# Mutating a nanobody against a DUF3783 protein

The target was a DUF3783 domain-containing protein from Eubacteriales.

Target sequence: MQKTSILLMHCKEMEKQQKIRKLCQRFGMECRMLTEKDGKEELGVLCATYPVAVGKHEMPPFAWQMPELLVFSGLQENSLQLFLAAYREAQIEQIPLKAIVTPHNISWSIYELSRELASEHAAMHP

Starting nanobody, numbered sequentially along the chain: QVQLQESGGGLVQAGGSLRLSCAASGSIFSILYVGWYRQAPGKQRELLASIDSDGYTDYADSVKDRFTISRDNAKNTVYLQINSLKPEDTAVYYCNSLIVSDGGRLGFYWGQGTQVTVSS

Predicted starting complex, target first:
Amino acid sequence: MQKTSILLMHCKEMEKQQKIRKLCQRFGMECRMLTEKDGKEELGVLCATYPVAVGKHEMPPFAWQMPELLVFSGLQENSLQLFLAAYREAQIEQIPLKAIVTPHNISWSIYELSRELASEHAAMHP
Amino acid sequence: QVQLQESGGGLVQAGGSLRLSCAASGSIFSILYVGWYRQAPGKQRELLASIDSDGYTDYADSVKDRFTISRDNAKNTVYLQINSLKPEDTAVYYCNSLIVSDGGRLGFYWGQGTQVTVSS
């Protein structure tokens, strides 16, 4: 078995979480669960692209709650499309905040990414 | 913000042709997939053609002899050439795309649609 891709996930519902984990297994993906304790951690560190943070990051506000989110790293584009189709076919409730790790965002913290995703989502659905 | 805009629709005589455009704008990192759909009044939206990031195309059987999808990555634009048009092709044509923004957001986007009307 080759490790080729990672899904970072925040999802509080146990049944939904297990369905997503099964889907990751089907696609050979490592699935890593996130909590608010990960808020200042860089995507590159969370995805094991590099061992130590390259930037400095603020702590999230005390009352910050991580939204549900899915962050994909290392999945080829056609595999990503198949994963999303399989997610829909399994009738798993949608998680609207989804991202791919890119050269632009790899040094962001998960908190910074979640804010950007929530801001873009709100702008699309005023 | 990422947005999709269709254009190129209009009124055309049977047997004619149109080229529809789907232009993506905003802070775009990658366009992974574009599909063209149409919806006639009272009908379900149907997939006509798609193109992925590698340029692989797929077509519905009903249109594969008359429709051609292509993309221009430099312009973030996908085209649908629709030839030998029939009155049955009258519909609103929509594009749908799976896009990654510069910030990494992964989402499906729909355009507003462009009307194609084919007269006999």
């Amino acid at each position: 078995m080759q490790k080729t891709s990672i899904l970072l996930m925040h999802c509080k519902e146990m049944e939904k979480q297990q369905k997503i984990r099964k889907l990751c297994q089907r696609f050979g993906m490592e699935c890593r669960m996130l909590t608010e304790k990960d808020g200042k951690e860089e995507l590159g560190v969370l995805c094991a692209t590099y061992p130590v943070a390259v930037g400095k990051h603020e702590m999230p506000p005390f009352a910050w709650q991580m939204p549900e989110l899915l962050v994909f790293s290392g999945l080829q584009e056609n595999s990503l499309q198949l994963f999303l189709a399989a997610y829909r076919e399994a009738q798993i409730e949608q998680i609207p905040l989804k991202a791919i790790v890119t050269p632009h965002n790899i040094s962001w913290s998960i908190y910074e990414l979640s804010r950007e995703l929530a801001s873009e989502h709100a702008a699309m659905h005023p | 913000q990422v947005q999709l805009q269709e254009s190129g629709g209009g009124l055309v005589q049977a047997g004619g042709s149109l080229r529809l455009s789907c232009a993506a704008s905003g802070s775009i990192f990658s366009i992974l997939y574009v599909g063209w759909y149409r919806q006639a009044p009272g009908k379900q939206r149907e997939l006509l053609a798609s193109i992925d990031s590698d340029g692989y195309t797929d077509y519905a059987d009903s249109v594969k002899d008359r429709f051609t999808i292509s993309r221009d990555n430099a312009k973030n634009t996908v085209y649908l050439q629709i030839n030998s048009l029939k009155p049955e092709d009258t519909a609103v044509y929509y594009c749908n795309s799976l896009i990654v923004s510069d910030g990494g957001r992964l989402g499906f986007y729909w355009g507003q649609g462009t009307q194609v009307t084919v007269s006999s």

All structures and binding outcomes were computational predictions, and none was measured.

## Round 1: Y33I, D102R and L106I

Y33I in CDR1, with D102R and L106I in CDR3, was predicted to be beneficial. Like the leucine before it, Ile106 nestled among target Phe72, Leu80, Lys98, Ala99 and Ile100, pairing its backbone with that of Lys98. Ile33 gained a backbone hydrogen bond to target Gln81, and the long Arg102 side chain lay against target His104, which aspartate had only grazed. Binder Phe29 and Leu32 also gained contacts, so closer packing may have outweighed the loss of a hydrogen bond from binder Ser53 to target Glu77. All three mutations were carried forward.

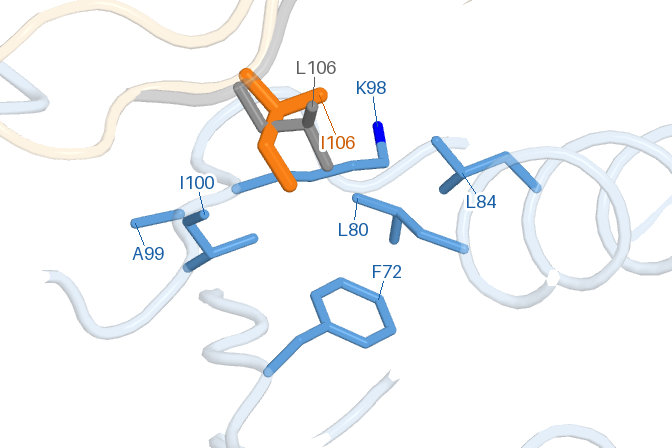
L106I beside target Phe72, Leu80 and Ile100, with the old side chain gray, the new one orange and target residues blue. Here and below, any dashes link polar atoms that lie close in one sampled model; a bond that most other predictions lack is treated as absent in the text.

## Round 2: I33L, D52Q and G103N

Together, I33L, D52Q and G103N were predicted to be neutral, leaving the running best unchanged. In CDR3, Asn103 added hydrogen bonds to target His104, Glu116 and Glu120 and rested against Trp108. Leu33 added packing against target Gln81, while position 52 in CDR2 stayed peripheral. The contacts did not explain why these additions brought no gain.

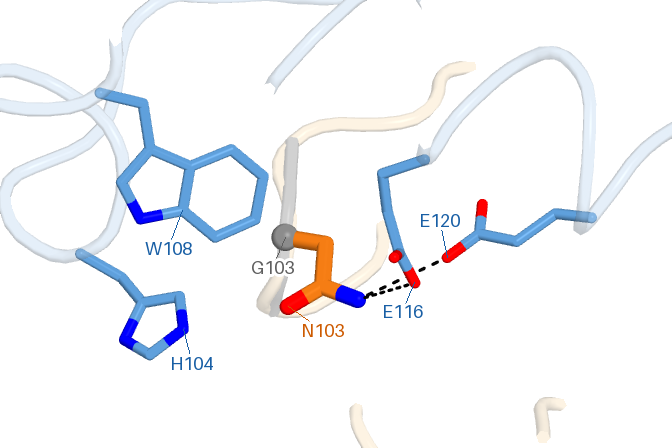
G103N with target His104, Trp108, Glu116 and Glu120.

## Round 3: L98S, I106Q and Y109W

The CDR3 variant carrying L98S, I106Q and Y109W was expected to be a much weaker binder and was discarded. It could not be placed reliably on the target. Binder Leu98 had contacted target Leu84, Ile106 had occupied the pocket around target Phe72, and Tyr109 had met target Met124. Putting polar groups at the first two sites probably sacrificed hydrophobic burial, although the bulkier tryptophan may have contributed.

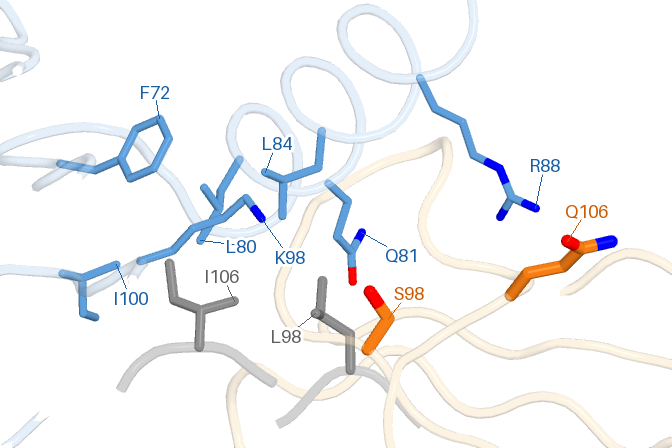
I106Q and L98S laid onto the earlier pose, near target Phe72, Leu80 and Leu84.

## Round 4: I28G and S53K

I28G and S53K were predicted to give a stronger binder, and both entered the running best. In CDR2, Ser53 had only brushed target Glu77, whereas the longer, positively charged Lys53 lay against it and formed a salt bridge. The pose shifted: binder Ile33 reached target Asn78, and binder Phe29 left target Ile100, Thr102 and Pro103. Charge pairing was a plausible source of the gain, but Gly28, which had no lasting contact, might have helped CDR1 rearrange.

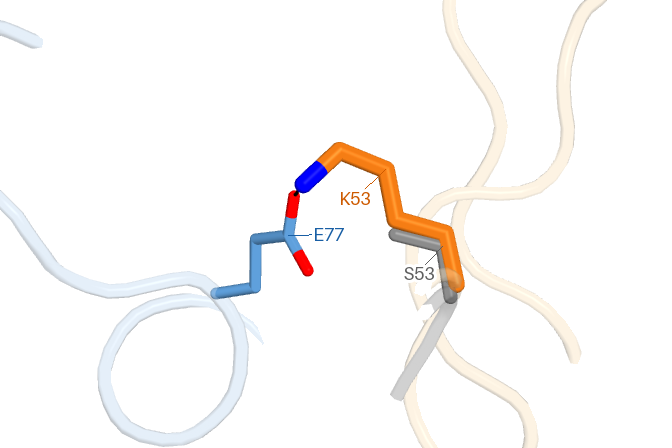
S53K and target Glu77, with the old binder laid onto the new pose.

## Round 5: L98M and G103N

Pairing L98M with G103N was predicted to be strongly deleterious, and neither was kept. Met98 retained leucine's contact with target Leu80 and extended to Gln81. Asn103 preserved the backbone hydrogen bond to target Asn105 and added contacts with Trp108 and Glu120. No lost contact explained the decline. G103N had appeared in a neutral combination, which cast suspicion on the flexible methionine, although the pose had since changed.

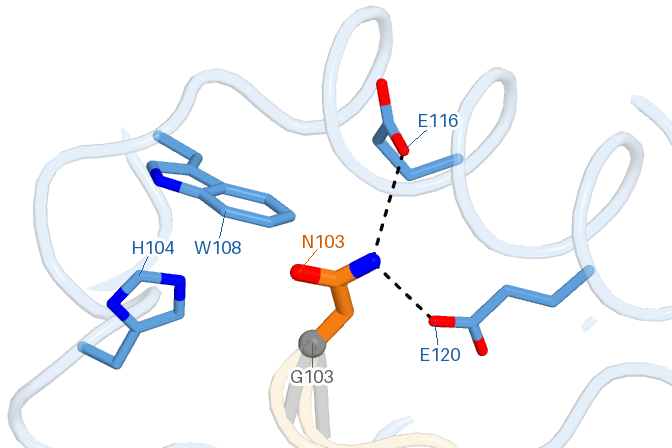
G103N amid target His104, Trp108, Glu116 and Glu120.

## Round 6: N96L and R105N

With N96L and R105N in CDR3, the nanobody was expected to be a weaker binder, so the running best stood. Arg105 had stretched along target Leu117, Glu120 and His121, hydrogen bonding to His121 and the backbone of Pro96. The shorter Asn105 bonded to the Leu117 backbone but lost both His121 and Pro96. Position 96 of the binder only skimmed target Gln81 in either form, so reduced reach at 105 seemed the likelier cause.

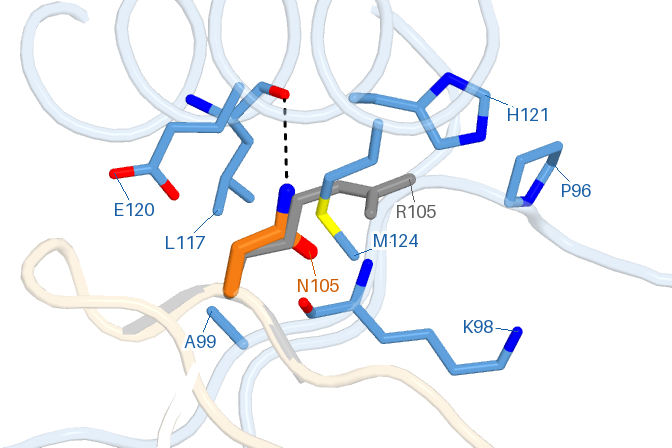
R105N with target Pro96, Leu117, Glu120 and His121.

## Round 7: F29Y and Y109E

The prediction for F29Y with Y109E was beneficial, and both were carried forward. In CDR1, Phe29 had lacked a stable partner since the pose shifted, but Tyr29 settled against target Met124. In CDR3, Glu109 gave up tyrosine's marginal contact with that same methionine. Aromatic rings associate well with methionine, which may account for the gain, though an effect of the new charge could not be excluded.

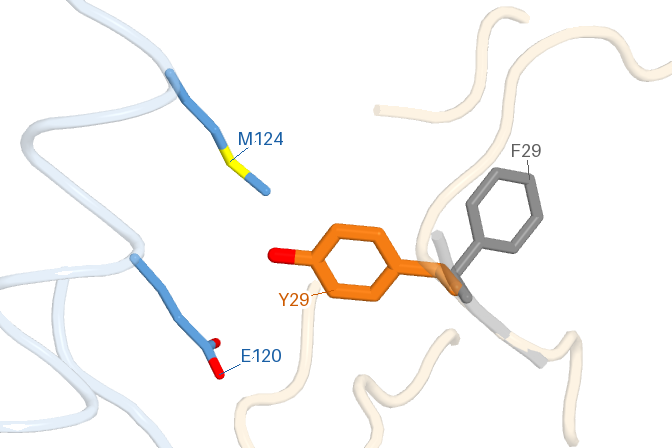
F29Y beside target Glu120 and Met124.

## Round 8: I106L and F108L

I106L and F108L were predicted to be strongly deleterious and were dropped. Leu106 kept the same pocket partners as isoleucine. Further along CDR3, however, the Phe108 ring had covered Gln81, Leu84 and Ala85 on a target helix, and Leu108 held none of them. Binder Trp110 also lost target Arg88. These changes pointed mainly to removal of the broad aromatic surface.

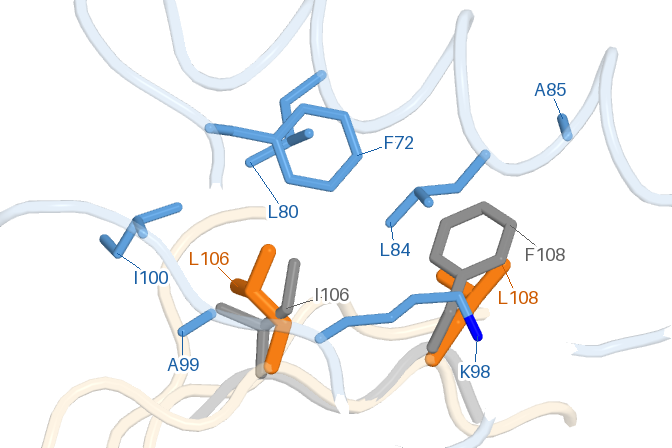
I106L and F108L with target Phe72, Leu80, Leu84 and Ala85.

## Round 9: S50P and L98Y

A much weaker binder was expected from S50P and L98Y, and neither was retained. Tyr98 contacted target Gln81 in place of Leu80, while Pro50 in CDR2 lost serine's faint touch on Gln81. Binder Ile33 and Tyr37 also lost packing against this helix. The tyrosine may have been too bulky, or proline may have distorted the binder's backbone.

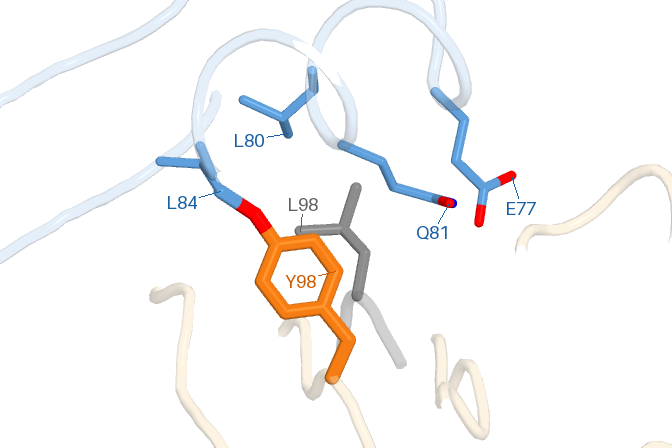
L98Y near target Glu77, Leu80, Gln81 and Leu84.

## Round 10: I106W and F108L

Combining I106W with F108L was predicted to be highly deleterious, and the running best remained. No dependable model of the complex emerged. Tryptophan was probably too large for the space isoleucine had filled between target Phe72, Leu80 and Ile100, but the variant also lacked the ring that had covered target Leu84 and Ala85.

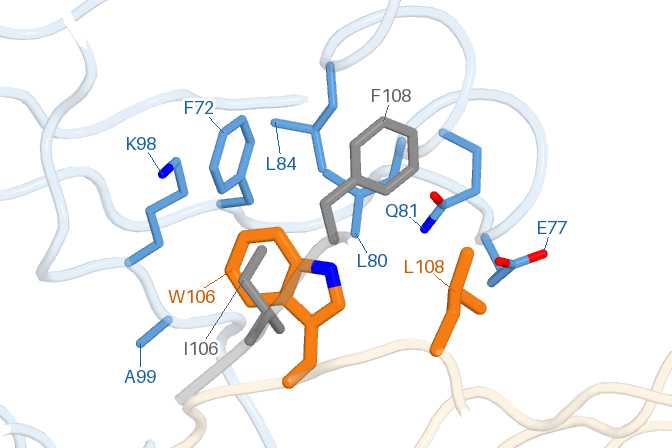
I106W and F108L with target Phe72, Leu80, Gln81 and Leu84.

## Round 11: S101Y and G104V

The CDR3 mutations S101Y and G104V were predicted to be deleterious and were set aside. Tyr101 exchanged serine's hydrogen bond to target Glu120 for packing against Glu120 and Met124. Val104 reached target Trp108, Glu116 and Leu117 but lost glycine's backbone pairing with Ile100. Binder Gly103 also lost its bond to target Asn105. Extra bulk, and a new salt bridge from binder Arg105 to target Glu120, apparently could not replace the loop's hydrogen bonds.

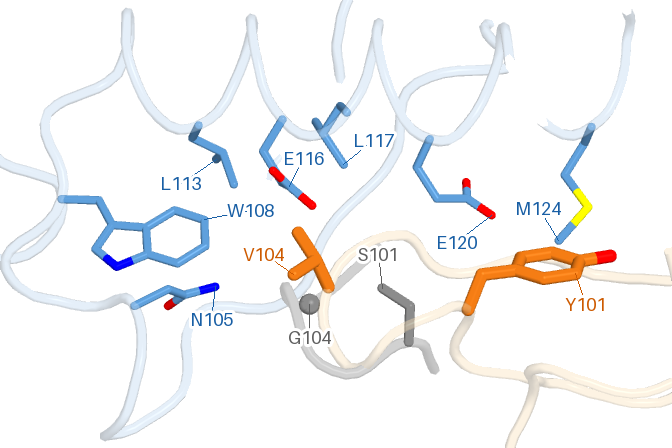
G104V and S101Y with target Trp108, Leu117, Glu120 and Met124.

## Round 12: Y56N and F108M

The variant with Y56N and F108M was expected to be a weaker binder and was not adopted. Position 56 in CDR2 had no persistent contact before or after. Met108 still touched target Gln81 and Leu84 but missed Ala85, which binder Tyr37 also lost. A flexible hydrophobic chain thus seemed only a partial substitute for the flat ring.

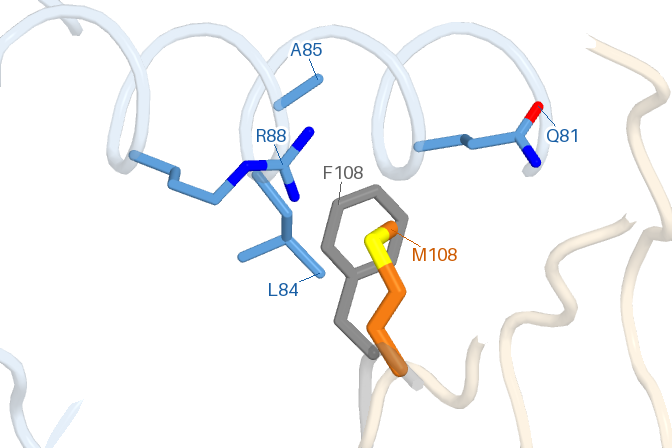
F108M beside target Gln81, Leu84, Ala85 and Arg88.

## Round 13: R105K and F108Y

R105K with F108Y was predicted to be strongly deleterious, and both were rejected. Lys105 kept arginine's packing but lacked its hydrogen bonds to target Pro96 and His121. Tyr108 preserved the ring contacts and added hydrogen bonds to the backbone of target Gln81 and Ala85. Losing arginine's branched guanidinium group was the visible cost, though burying the tyrosine hydroxyl may have carried its own penalty.

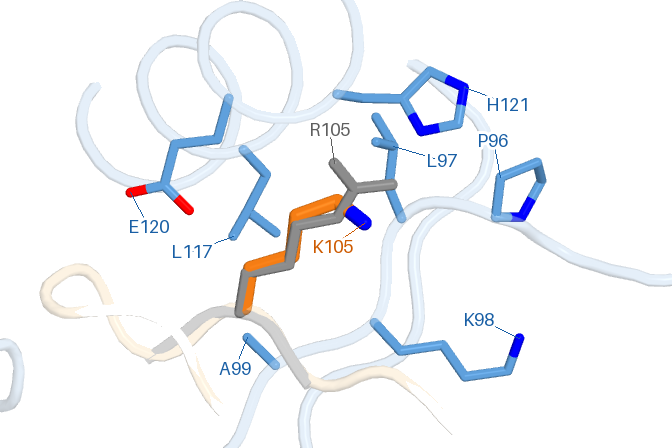
R105K among target Pro96, Leu117, Glu120 and His121.

## Round 14: R102G and G104P

R102G and G104P gave a much weaker predicted binder, so the running best was retained. The variant's placement was too uncertain to assign contacts. Arg102 had by then only grazed target His104, whereas Gly104 had paired with the backbone of target Ile100. Proline restricts backbone angles and lacks an amide hydrogen, so it plausibly disrupted this pairing.

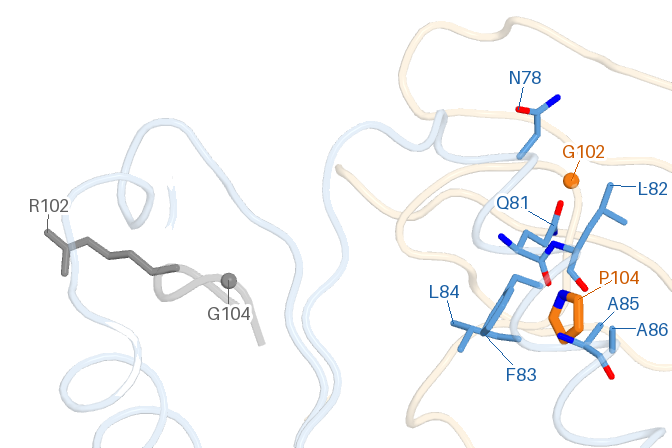
G104P and R102G laid onto the earlier pose, with target Asn78, Gln81, Leu82 and Ala85.

## Round 15: L98E and G103F

The pair L98E and G103F was predicted to be highly deleterious and was discarded. The pose shifted, with Glu98 forming a salt bridge to target Arg88 in place of leucine's contact with Leu80. Phe103 lay against target His104 and Trp108, but binder Tyr29, Ile33 and Tyr37 lost target Met124, Asn78 and Ala85, respectively. The new interactions seemed to come at the expense of the wider fit.

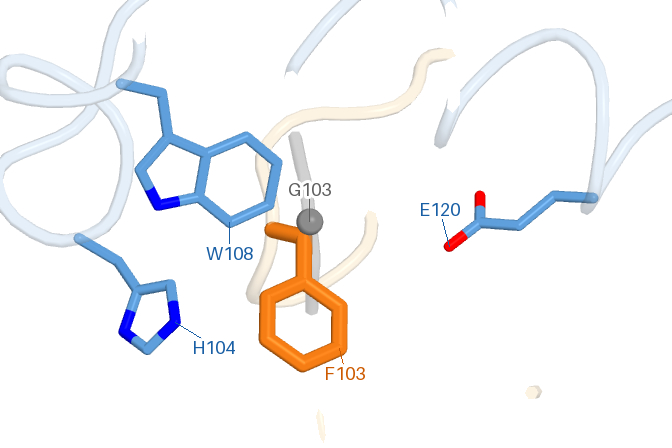
G103F with target His104, Trp108 and Glu120.

## Round 16: L32N and I106Q

With L32N and I106Q, the nanobody was expected to be a far weaker binder, and neither mutation was kept. No reliable binding arrangement was found. Leu32 in CDR1 had leaned on target Glu77, and Ile106 had filled the hydrophobic pocket. As in round 3, burying a polar amide at 106 was a likely obstacle, though it was not tested alone.

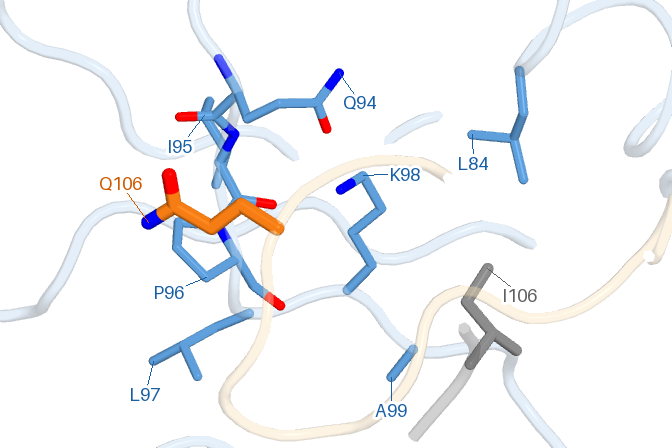
I106Q laid onto the earlier pose, near target Leu84, Pro96, Lys98 and Ala99.

## The resulting design

The best design overall came from round 7 and carried I28G, F29Y, Y33I, S53K, D102R, L106I and Y109E. It was expected to be a much stronger binder than the start, and its interface was modelled with confidence.

Final sequence: QVQLQESGGGLVQAGGSLRLSCAASGSGYSILIVGWYRQAPGKQRELLASIDKDGYTDYADSVKDRFTISRDNAKNTVYLQINSLKPEDTAVYYCNSLIVSRGGRIGFEWGQGTQVTVSS

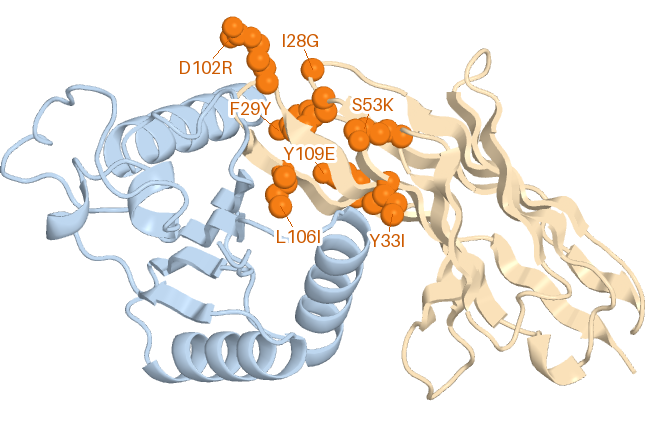
The whole final complex, with the target pale blue, the binder pale orange and side chains that differ from the start as orange spheres.

## What this target wants from a binder

The predictions favored a CDR3 that paired with the target's strand at Lys98 and Ile100 while covering the neighboring helices. Its hydrophobic core used a medium-sized aliphatic residue at 106, leucine at 98 and phenylalanine at 108. Glycine at 104 and serine at 101 supported the loop's hydrogen bonds, and arginine at 105 bridged target Pro96 and His121. Outside CDR3, the preferred binder placed Lys53 by target Glu77, Tyr29 against target Met124, and the aliphatic Leu32 and Ile33 along the helix bearing target Gln81.

The predictions disfavored variants with polar or oversized residues at 106, valine or proline at 104, or replacements at 98, 105 and 108, even conservative ones. Because mutations always came in groups, these individual preferences remained inferences. Across the rounds, added contacts seldom compensated for disturbing the core packing or the backbone pairing.